An isoleucine on a strand of dynein light chain from Lotharella sat at the heart of this site: the antibody Fv's CDR-H3 both paired with its backbone and packed against its side chain.

Target sequence: MSDAKRPEAKKPEAKKDQNLVVIKVCKMAENMADIAVKTMIEGLEQSNDLHQAADYVKKKFEADKFVDEASGEKISTKGVWHCCIGRKFGAFVTFAEGNYIQFYYRQLCVIIWKSS

Starting Fv: VH: QVQLVQSGGEVKKPGASVKVSCKASGYTYPGNTRSWVRQAPGQGLEWMGWIDIDNGDTNYEQKFQGRVTMTTDTSTGTAYMELRSLTSDDTAVYYCARANGFYFDDVLVMTMRVWGQGTTVTVSS VL: DIQLTQSPDSLAVSLGERATINCKSSQSLLNSDGEDRSLAWYQQKPGQPPKLLIYWASNRASGVPDRFSGSGSGTDFTLTISSLQAEDVAVYYCQQSFNGIITFGGGTKVDIK

All structures and effects here are a model's predictions, plausible but unverified by experiment. Antibody residues carry HC (heavy chain) or LC (light chain), while unprefixed residues are the target's. Numbering is sequential along each chain.

The first mutant combined R to L at HC position 98 with D to G at HC position 105, both in CDR-H3. The arginine had salt-bridged E69 while lying near K38; the aspartate had salt-bridged K24 and paired backbones with I23. Adding these substitutions was predicted to leave binding about the same. The leucine made no lasting contact and the glycine only grazed V22 and I23. Relief of repulsion from K38, plus a new bridge between HC D106 and R6, may have compensated.

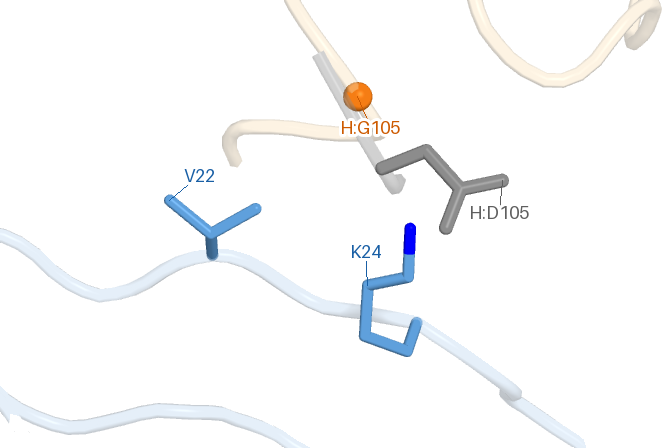
D to G at HC position 105, with the old side chain gray, the new residue orange, and target V22 and K24 blue. Here and below, any dashes link polar atoms that lie close in one sampled model; the text follows the consensus of the predictions, so the two can differ.

Next came D to E at HC position 105, lengthening K24's partner. There was reason to expect neither stronger nor weaker binding. The glutamate kept the salt bridge but lost the backbone bond to I23, which apparently was dispensable.

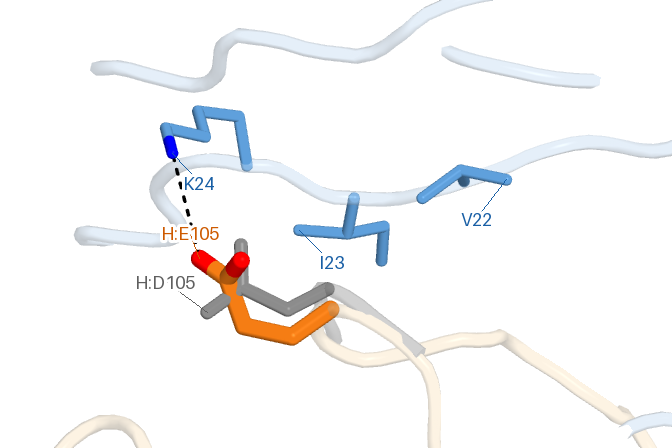
D to E at HC position 105, with target V22, I23 and K24.

R to N at HC position 113 replaced a CDR-H3 arginine that touched N31 and salt-bridged E69. Predicted binding was on par with the parent sequence, the best design so far. The asparagine settled against A70 and HC Y27 met E69, perhaps offsetting the lost bridge.

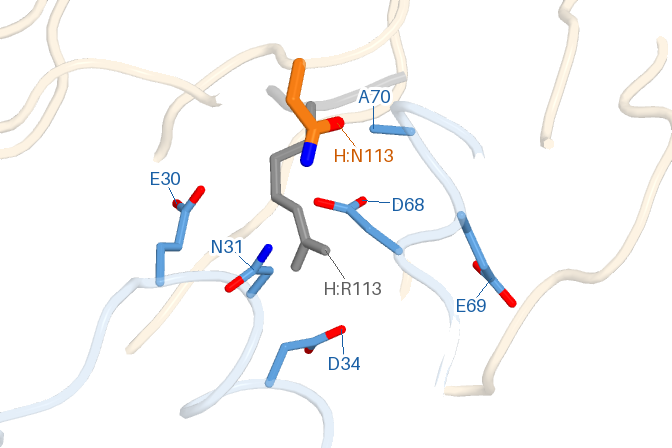
R to N at HC position 113, with target N31, E69 and A70.

T to Y at HC position 111 enlarged a CDR-H3 residue that lay against E30 and hydrogen-bonded to it. This mutant was expected to bind less avidly than the parent sequence. The tyrosine kept both interactions, so the contacts did not explain the decline.

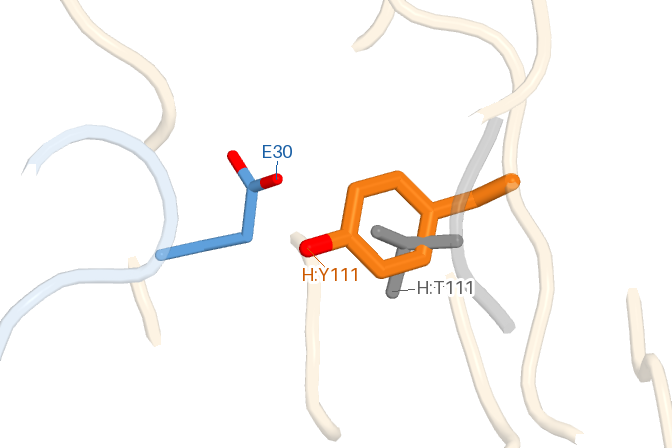
T to Y at HC position 111, with target E30.

F to L at HC position 102 came with F to R at HC position 104. Both CDR-H3 rings had rested on I23, the former also on D34 and V37. Adding the pair made predicted binding far weaker. The antibody could not be placed reliably, so lost hydrophobic cover over I23 was only a plausible explanation.

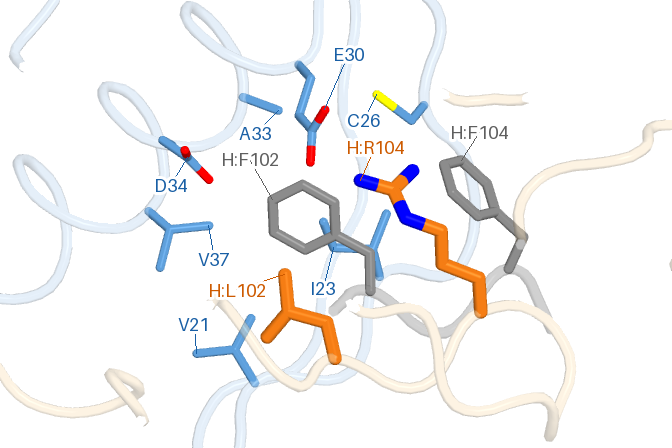
F to L at HC position 102 and F to R at HC position 104, with target I23, D34 and V37.

Another mutant joined Y to T at HC position 103 with R to L at HC position 113. The tyrosine had covered L20 and V22 and paired backbones with V21 and I23; the arginine had engaged N31 and E69. There was reason to expect much weaker binding. In a shifted pose, the threonine retained only V22 and I23, and the leucine skimmed E30 and A70. Since asparagine had been tolerated at HC 113, the shortened HC 103 seemed the likelier cause.

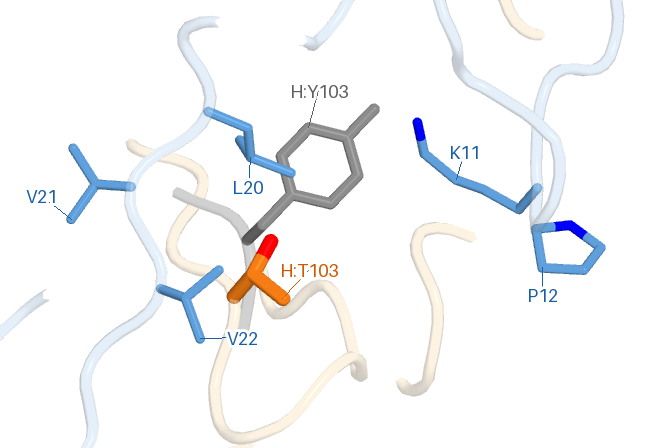
Y to T at HC position 103, with target L20, V21 and V22.

Y to V at HC position 29 (CDR-H1) accompanied S to D at LC position 62 (CDR-L2). The tyrosine had leaned on K38; the serine had touched D68 and hydrogen-bonded to S71 and E73. Modelled binding roughly matched the parent sequence. The valine still reached K38, and the aspartate's new hydrogen bond to N31 possibly balanced repulsion from D68 and E73.

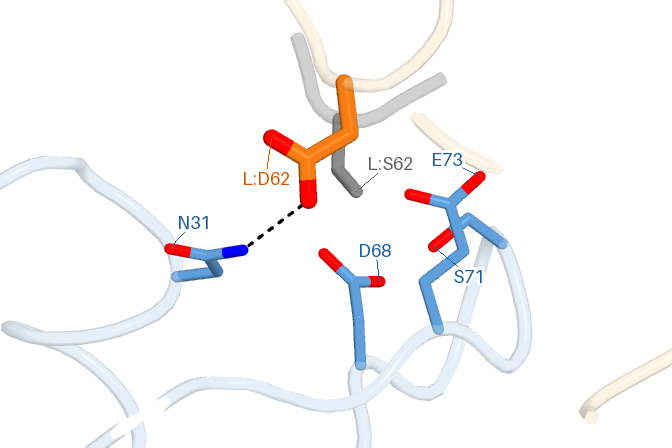
S to D at LC position 62, with target N31, D68, S71 and E73.

Y to N at HC position 103 revisited the strand-pairing tyrosine, alongside I to L at LC position 101, a CDR-L3 site without stable contacts. The mutant was expected to bind less avidly than the parent sequence. The pose moved, the leucine stayed unengaged, and the asparagine lost L20 and V21 as threonine had. Short polar side chains seemed to cover this strand poorly.

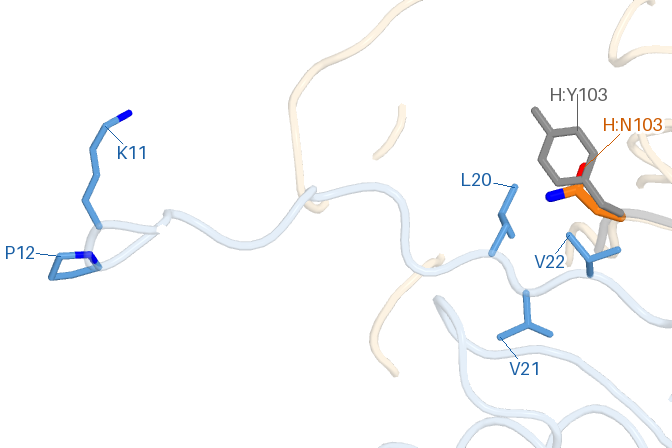
Y to N at HC position 103, with target L20, V21 and V22.

G to R at HC position 31 put a long side chain on a CDR-H1 site that had made no lasting contact. Adding it was predicted to tighten binding, and this mutant became the parent sequence, the first to replace the start. The pose adjusted and the arginine lay against helix residue I41. That packing presumably outweighed the like charge of nearby R106.

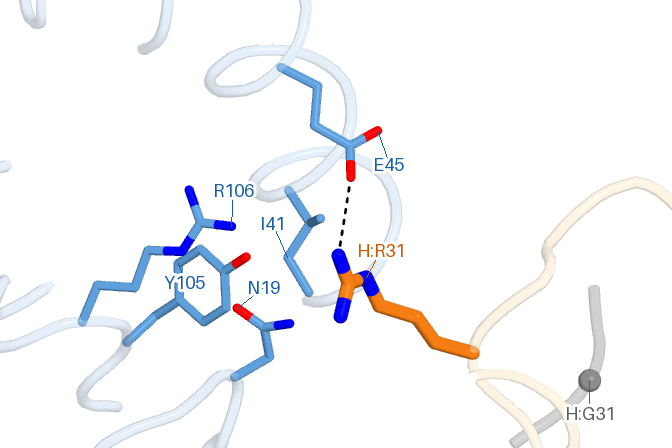
G to R at HC position 31, the old binder overlaid on the new pose, with target I41, E45 and R106.

N to S at HC position 100 was paired with D to E at HC position 106, both in CDR-H3. The asparagine had been brushing E30, D34 and E69, and the aspartate salt-bridging K11. There was reason to expect weaker binding. The serine remained marginal and the glutamate merely grazed R6, suggesting that the lost K11 bridge mattered.

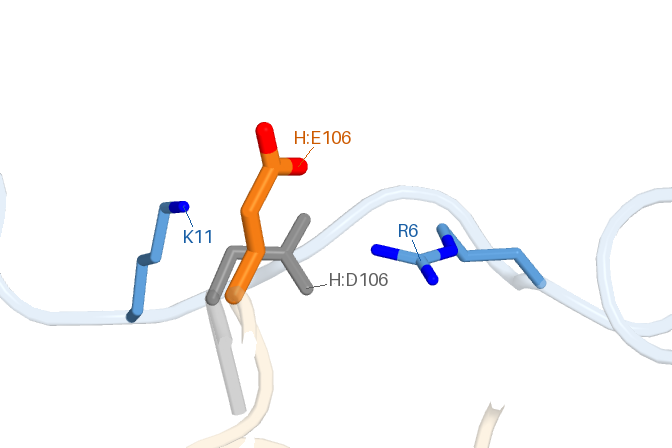
D to E at HC position 106, with target R6 and K11.

N to W at LC position 99 enlarged a CDR-L3 residue resting on A9. Predicted binding fell below that of the parent sequence. The tryptophan reached both A9 and K11, while HC R113 left N31; these changes offered no clear explanation.

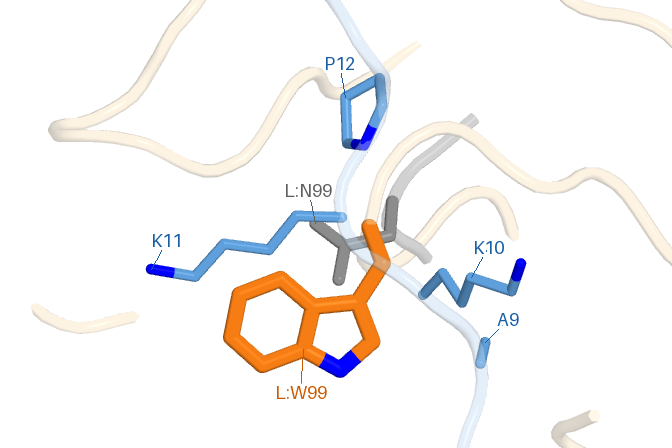
N to W at LC position 99, with target A9 and K11.

F to L at HC position 102 returned with R to Y at LC position 37 (CDR-L1). The phenylalanine had spanned I23, A33 and D34, while the arginine had scarcely reached C26. This mutant was expected to bind far less avidly than the parent sequence. The pose shifted, the leucine held only I23, the tyrosine found no stable partner, and HC R31 left I41. Leucine probably lacked the reach to link strand and helix.

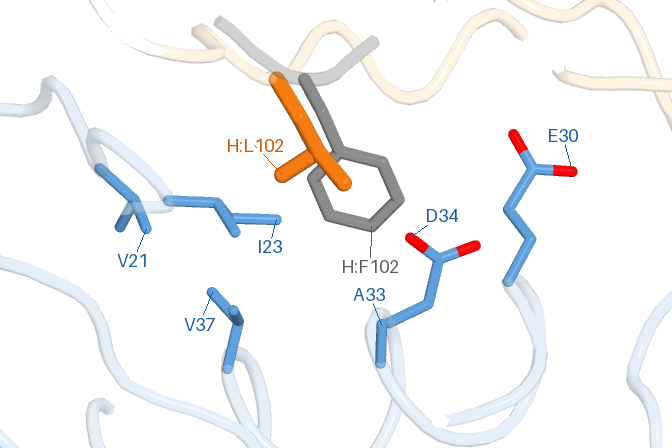
F to L at HC position 102, with target I23, A33 and D34.

Y to S at HC position 29 and F to M at HC position 102 replaced the ring on K38 and the ring spanning I23, A33 and D34. Adding both was predicted to tighten binding, and they entered the parent sequence. In the altered pose, the methionine kept the phenylalanine's partners and added E30, and LC R37 hydrogen-bonded to the C26 backbone, although the serine disengaged and HC R31 left I41. Methionine's flexible length may have suited the space better than branched leucine, but its effect was not isolated.

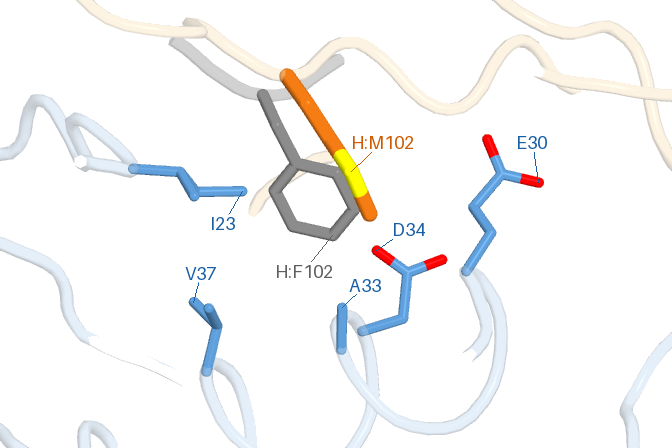
F to M at HC position 102, with target I23, E30, A33 and D34.

Y to R at HC position 103 came with V to S at HC position 109, also in CDR-H3. The tyrosine had been touching P12, L20 and V22 and pairing with the I23 backbone; the valine had no steady partner. There was reason to expect stronger binding, so both were carried forward. The arginine kept V22 and I23, the serine brushed E30, and a pose change brought HC R31 back to I41 and let HC N100 hydrogen-bond to K38. Threonine and asparagine had kept the same strand contacts, so the gain perhaps arose from this wider rearrangement.

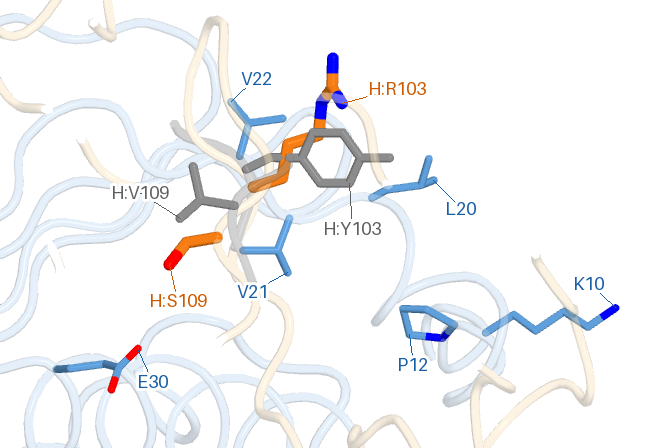
Y to R at HC position 103 and V to S at HC position 109, with target L20, V22 and E30.

D to Y at HC position 54 (CDR-H2) was combined with Y to K at LC position 55 (framework). The aspartate had been unengaged, whereas LC Y55 had lain against E30 and hydrogen-bonded to its backbone. Modelled binding was far weaker than for the parent sequence. The new tyrosine hardly met D17, and the lysine salt-bridged E30, but the pose moved and HC T111 lost its hydrogen bond there. A charge pair apparently could not replace the original bonding around E30.

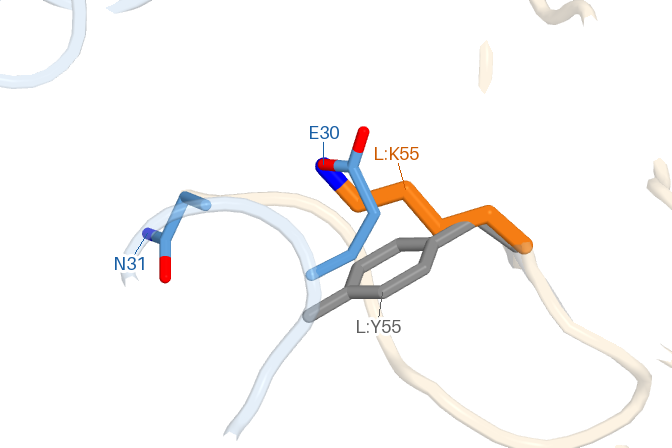
Y to K at LC position 55, the old binder overlaid on the new pose, with target E30 and N31.

D to Y at HC position 105 and S to D at LC position 62 replaced the partner of K24 and the serine bonded to S71 and E73. The mutant was expected to bind less avidly than the parent sequence. The tyrosine only skimmed V22 and I23, the aspartate bonded to N31 near acidic D68 and E73, and HC N100 lost its D34 packing and K38 bond. Losing the K24 bridge and adding this aspartate had each been tolerated earlier, so tyrosine's bulk, the combination or the changed parent sequence may have been responsible.

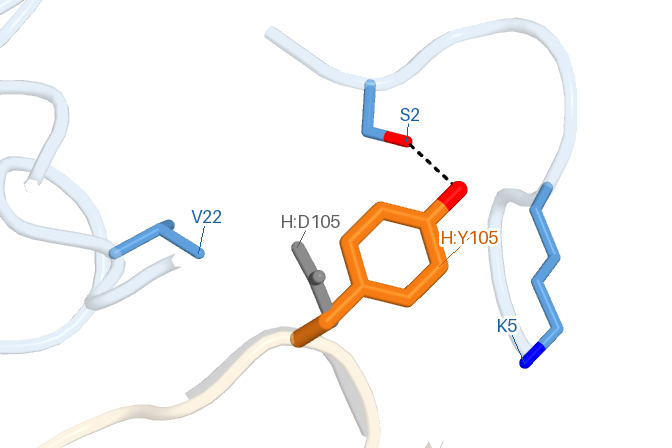
D to Y at HC position 105, the old binder overlaid on the new pose, with target S2, K5 and V22.

The best design overall carried HC S29, HC R31, HC M102, HC R103 and HC S109. It was predicted to bind far better than the start, with a confidently modelled interface.

Final Fv: VH: QVQLVQSGGEVKKPGASVKVSCKASGYTSPRNTRSWVRQAPGQGLEWMGWIDIDNGDTNYEQKFQGRVTMTTDTSTGTAYMELRSLTSDDTAVYYCARANGMRFDDVLSMTMRVWGQGTTVTVSS VL: DIQLTQSPDSLAVSLGERATINCKSSQSLLNSDGEDRSLAWYQQKPGQPPKLLIYWASNRASGVPDRFSGSGSGTDFTLTISSLQAEDVAVYYCQQSFNGIITFGGGTKVDIK

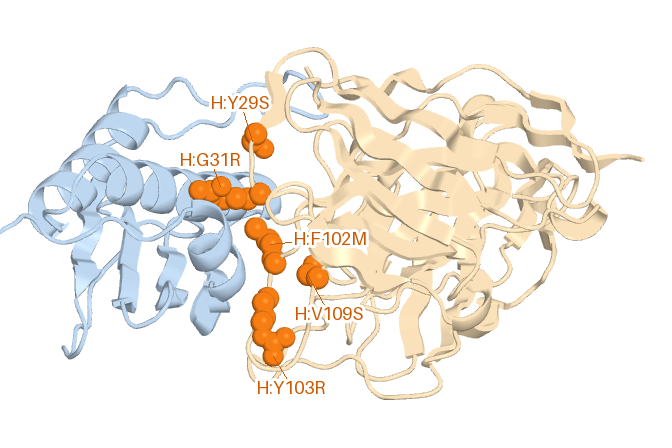
The final complex, with the target pale blue, the binder pale orange and side chains that differ from the start as orange spheres.

The predictions favored a CDR-H3 linking the I23 strand to the neighboring helix: methionine or phenylalanine at HC 102, a long side chain at HC 103 over V22, and a retained ring at HC 104. They also favored arginine at HC 31 against I41, and threonine at HC 111 with tyrosine at LC 55 hydrogen-bonding around E30. The salt bridges from HC 98, HC 105 and HC 113 looked more negotiable, at least in the starting design. The substitutions to avoid were bulky aromatics at HC 111 or LC 99 and, judging only from paired changes, leucine at HC 102, short polar residues at HC 103 and lysine at LC 55.